# Nanobody design review: a YCII-related domain-containing protein

The target is a YCII-related domain-containing protein from Actinomycetaceae.

Target sequence: MSTFAVIYTYDPAQTALTTEVRPRHREFLKMLFDKGALKASGPMAGGRALIVVDAESENKARELLADDPFNKAGVLANVEIAEWTVIYGPWA

Starting nanobody (VHH), numbered sequentially along the chain: EVQLVESGGGLVQPGGSLRLSCTASGMIPGPNFMGWYRQAPGNQRELAATILSKSYTIYADSVKGRFTISRDKNTVYLQMNSLKPEDTAVYYCHLYTFDERTGTSQYWGQGTQVTVSS

All structures and outcomes here are computed predictions, not experimental measurements.

## 1. F98Y

F98Y, in the binder's CDR3, brings a large predicted loss against the starting design, which stays the incumbent. F98 rests against the target's R24, F28, M31 and P69, a largely nonpolar patch. The tyrosine variant cannot be placed reliably, so its contacts are unknown. The added hydroxyl may crowd the patch or become buried without a hydrogen-bond partner.

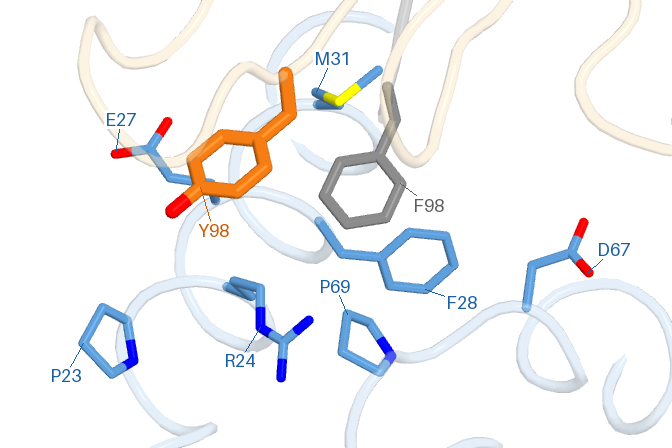
F98Y near target R24, F28, M31 and P69, with the old side chain in gray, the new one in orange and target residues in blue. Throughout, dashed lines are the polar contacts of just the one model drawn; a bond that most other predictions lack is treated as absent in the text.

## 2. Y96S

With Y96S in CDR3, the binder is less likely to bind, by the model. Y96 lies along the target's M31, D34 and K35 and forms a hydrogen bond with D34. Serine touches only M31, and the bond from binder T50 to target K35 also disappears. Serine keeps a hydroxyl, but probably lacks the length to reach D34 and the bulk to cover this stretch of helix.

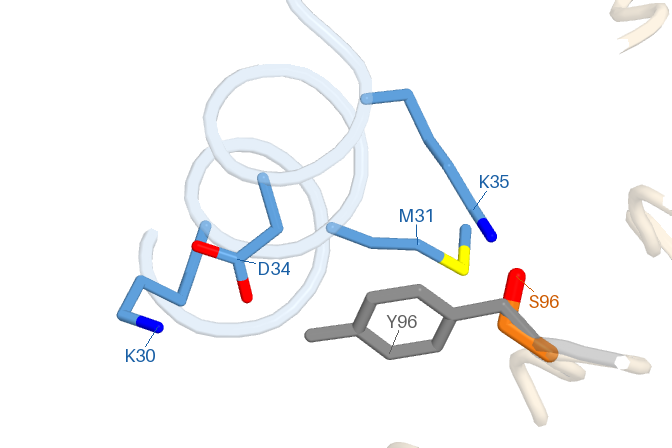
Y96S beside target K30, M31, D34 and K35.

## 3. T104V

T104V, also in CDR3, is predicted to bind far worse than the incumbent. T104 sits against the target's E27 and hydrogen-bonds to it through both backbone and side chain. The variant yields no dependable model of the complex. Valine has nearly the same shape as threonine, which suggests that the loss comes from putting a methyl in place of a hydroxyl beside a carboxylate.

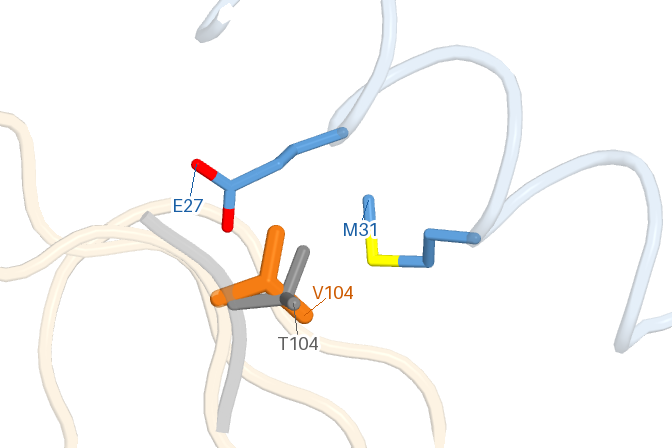
T104V near target E27 and M31, with the variant laid onto the earlier design's pose.

## 4. R101T

The CDR3 edit R101T gives a large predicted loss. R101 makes a backbone hydrogen bond to the target's R24, and threonine keeps it, so the contacts do not explain the result. A branched side chain might change the loop's preferred shape, but that is conjecture.

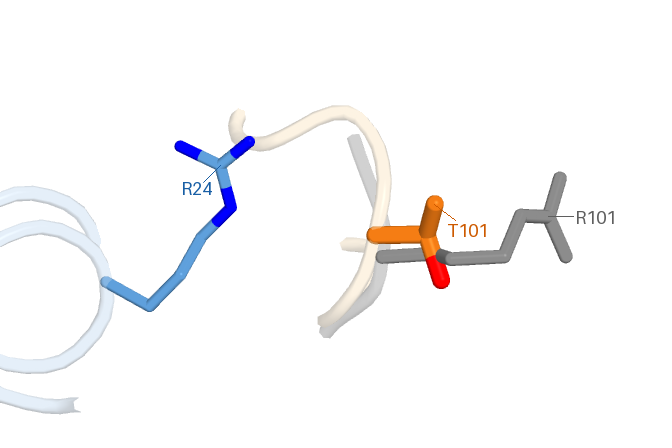
R101T beside target R24.

## 5. D99N

D99N makes the binder much less likely to bind, by the model. D99, in CDR3, only grazes the target's R24, yet with asparagine there the binder's position becomes uncertain. So slight a contact explains little. The negative charge may help to organize CDR3 or to complement the nearby arginine.

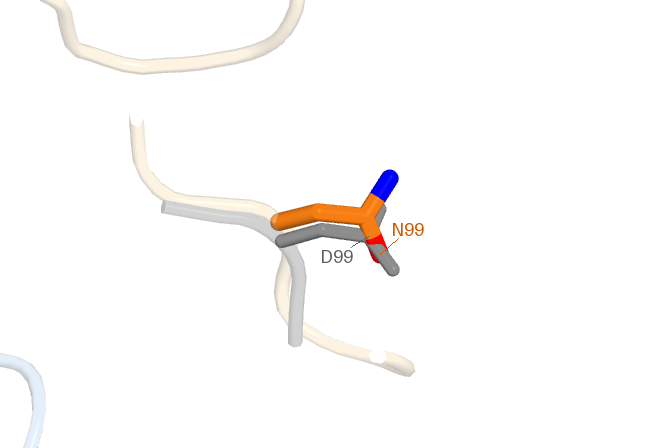
D99N, with no target residue close enough to be drawn.

## 6. F98V

F98V is predicted to bind far worse, and the incumbent keeps its phenylalanine. No trustworthy arrangement emerges to replace the ring's contacts with target R24, F28, M31 and P69. Valine is nonpolar but probably too short to span them. Taken with F98Y, this suggests a site that is selective for both size and a nonpolar tip.

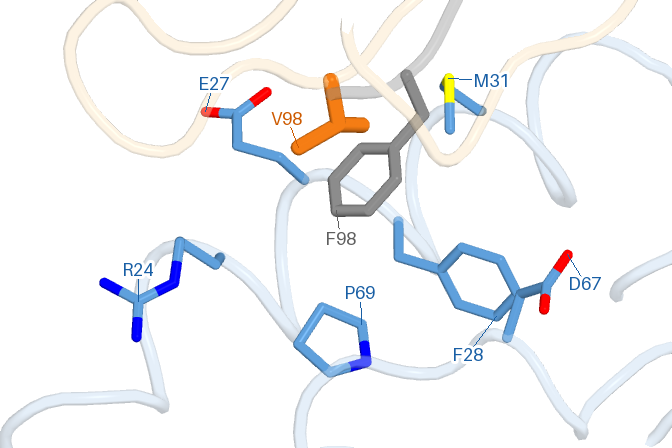
F98V among target R24, E27, F28, M31, D67 and P69.

## 7. Y56L

In CDR2, Y56L produces a large predicted loss. Y56 touches the target's M1, A37, D54 and L64 and forms a hydrogen bond with the backbone of D54. Leucine retains M1 and L64 but gives up A37, D54 and the bond. It appears to occupy part of the tyrosine's site without finding anything to compensate.

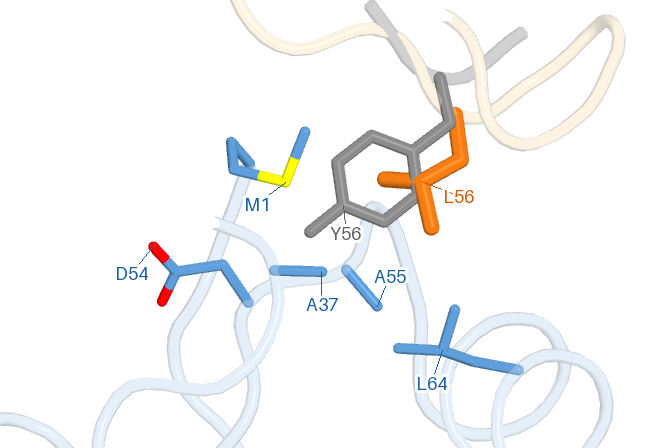
Y56L near target M1, A37, D54 and L64.

## 8. Y56D

Y56D is predicted to bind worse than the incumbent. The binder's aspartate keeps none of the tyrosine's contacts and lies close to the target's E56. Repulsion between these negative charges, together with the lost nonpolar contact, is a plausible cause.

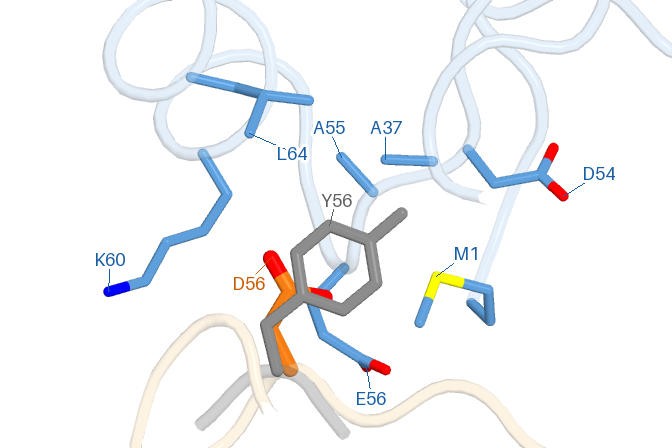
Y56D near target M1, D54, E56, K60 and L64.

## 9. Y56I

Y56I delivers a predicted gain and becomes the incumbent. Isoleucine leaves the target's M1, A37 and D54 and settles against helix residues K60, E63 and L64. New hydrogen bonds link binder Y37 to target K35, binder S53 to target E63, and the backbone of binder S55 to target K60. Binder I58 loses touch with target G36.

Leucine is the same size and fares much worse in the model, so hydrophobicity alone is not the explanation. Branching next to the backbone may seat CDR2 more favorably against this helix.

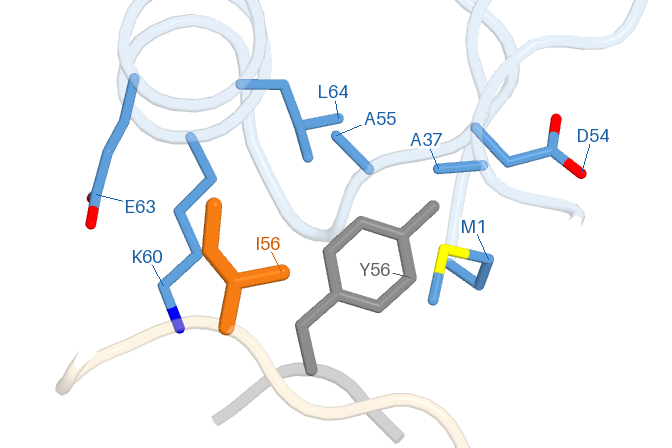
Y56I with target M1, A37, D54, K60, E63 and L64.

## 10. I58G

I58G, made in CDR2 of the new incumbent, carries a large predicted loss. I58 leans on the target's K35 and A37, whereas glycine holds no lasting contact. Binder L52 also parts from target K35, and the bonds from binder S53 and S55 to target E63 and K60 vanish. Removing the side chain probably both empties a contact site and loosens the loop.

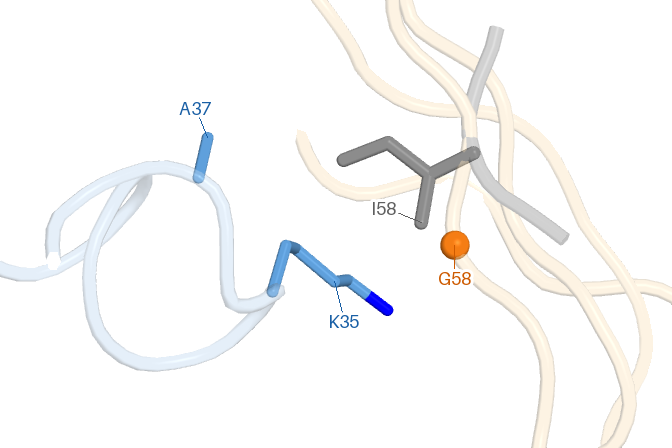
I58G beside target K35 and A37.

## 11. G103H

With G103H in CDR3, the binder is far less likely to bind, by the model. G103 only brushes the target's R24 and E27, and histidine makes no persistent contact. The changes appear in CDR1: binder P31 loses target F28, while binder F33 trades target L32 and K35 for F28. The loop may need glycine's small size or backbone freedom to hold the binder in register.

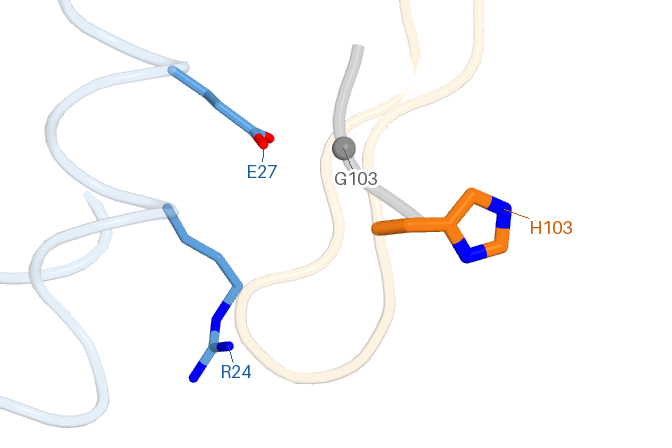
G103H near target R24 and E27.

## 12. I56H

I56H is predicted to bind worse, so isoleucine stays. Histidine abandons the target's K60, E63 and L64 and touches only M1. The hydrogen bonds from binder Y37, S53 and S55 are lost, and binder I58 again meets target G36. This reverses much of what came with Y56I, supporting the idea that isoleucine's shape favors the seating against the helix.

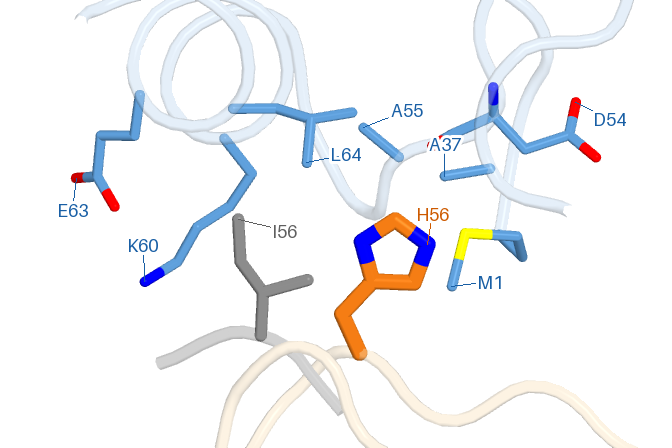
I56H near target M1, K60, E63 and L64.

## 13. T50N

The CDR2 edit T50N results in a predicted loss. In the incumbent, T50 simply rests against the target's K35; asparagine keeps that contact and adds hydrogen bonds to the lysine's backbone and side chain. However, the bonds from binder Y37, S53 and S55 to target K35, E63 and K60 disappear, and binder I58 regains target G36. The local bonds seem to come at the cost of a better overall fit.

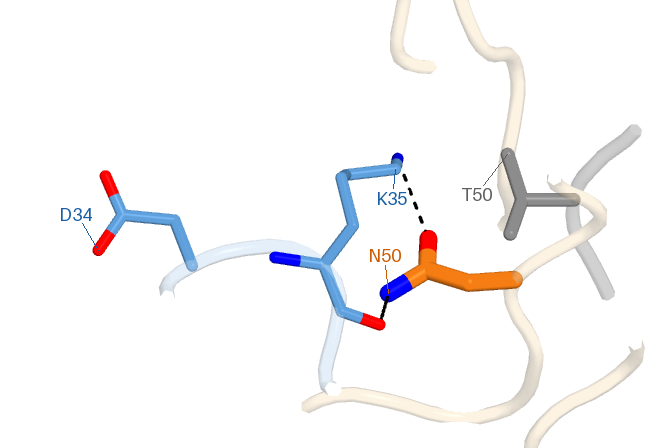
T50N beside target D34 and K35.

## 14. I58L

I58L is predicted to bind much worse than the incumbent. Leucine still reaches the target's A37 but no longer K35, and binder Y37 loses its hydrogen bond to that lysine. Glycine and leucine both give up the K35 contact at this position, which suggests that isoleucine's particular shape helps to hold the lysine in place.

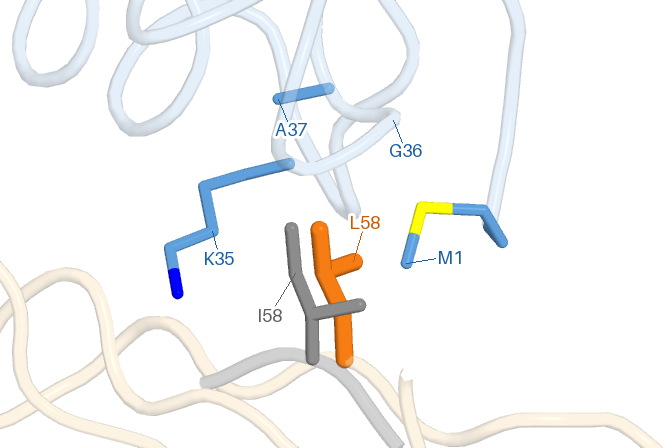
I58L near target M1, K35, G36 and A37.

## 15. F33M

F33M, in CDR1, leaves the binder less likely to bind, by the model. Methionine touches the same target residues as phenylalanine: M31, L32 and K35. Binder L52 gains contact with target L64 and the backbone of binder S55 bonds to target E63, while binder I58 slips off target K35. These mixed changes do not settle the cause, though a rigid ring may fill the site better than a flexible chain.

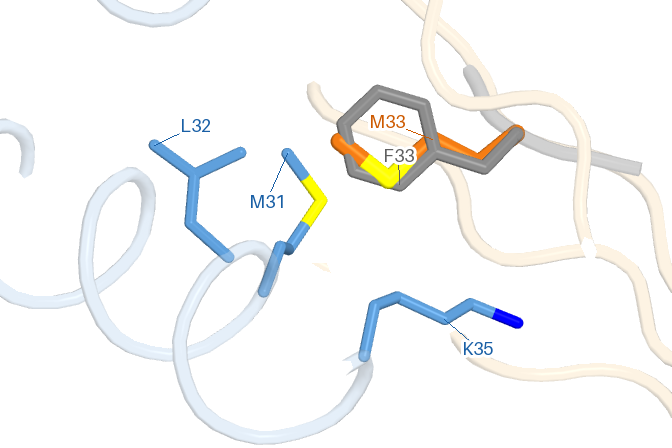
F33M against target M31, L32 and K35.

## 16. K54T

K54T in CDR2 is predicted to bind better and replaces the incumbent. Neither lysine nor threonine keeps a stable contact with the target. Binder F98 extends its contacts to target E27, but binder L52 loses target K35, binder I56 loses target K60, and the bond from binder S53 to target E63 goes. The contacts offer no clear reason for the gain, which may arise indirectly from loop shape or the removal of a positive charge.

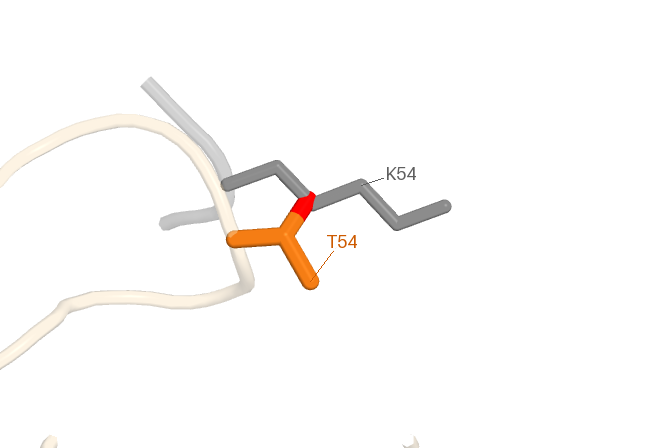
K54T, with no target residue close enough to be drawn.

## 17. P31E

P31E in CDR1 causes a large predicted loss, and the incumbent stands. P31 nestles against the target's F28 and D67, while the glutamate variant has no reliable placement. The edit probably removes a useful backbone constraint and brings a negative charge next to both an aromatic ring and an aspartate.

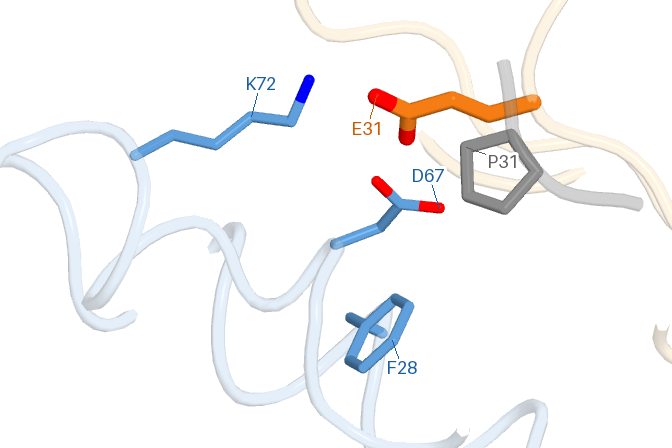
P31E near target F28, D67 and K72, with the variant laid onto the earlier design's pose.

## The best design

The best design carries Y56I and K54T, both in CDR2. It is predicted to bind far better than the starting nanobody, and its interface is modelled with confidence.

Final sequence: EVQLVESGGGLVQPGGSLRLSCTASGMIPGPNFMGWYRQAPGNQRELAATILSTSITIYADSVKGRFTISRDKNTVYLQMNSLKPEDTAVYYCHLYTFDERTGTSQYWGQGTQVTVSS

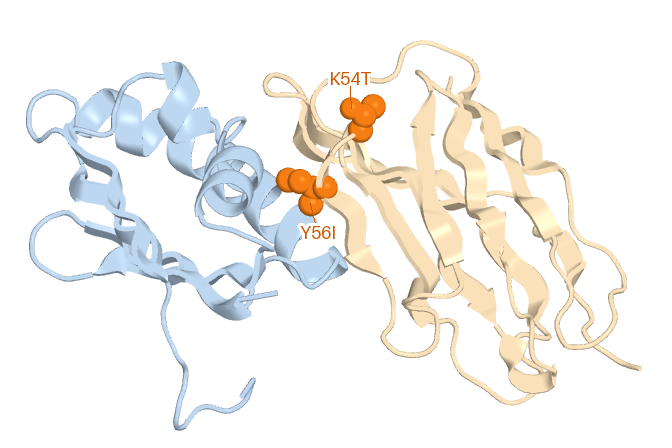
The whole final complex, with the target in pale blue, the binder in pale orange and the side chains that differ from the start as orange spheres.

## What this target wants from a binder

The predictions favor a binder that covers the target's helical surface from R24 to K35 with aromatic side chains. Binder F98 spans target R24, E27, F28, M31 and P69, and neither tyrosine nor valine substitutes for it. Binder F33 covers target M31, L32 and K35 and is preferred to methionine. Binder Y96 supplies both a ring and a hydroxyl that reaches target D34. Beside them, binder P31 offers a compact, uncharged contact with target F28 and D67.

Polar contacts complete this surface. Binder H94, which was not varied, hydrogen-bonds to target K35. The backbones of binder E100 and R101 bond to target R24, and that of binder T104 to target E27. The model favors leaving D99, R101, G103 and T104 alone, even where the side chain makes little contact.

In CDR2, the predictions favor isoleucine at 56, against target E63 and L64, and at 58, against target K35 and A37. Threonine is preferred to asparagine at 50 and to lysine at 54.

The changes to avoid, by the model, are acidic side chains at binder positions 31 and 56, smaller replacements for the aromatics at 33, 96 and 98, and leucine as a stand-in for either isoleucine. Extra hydrogen bonds at one position bring no assured predicted gain when contacts elsewhere are lost.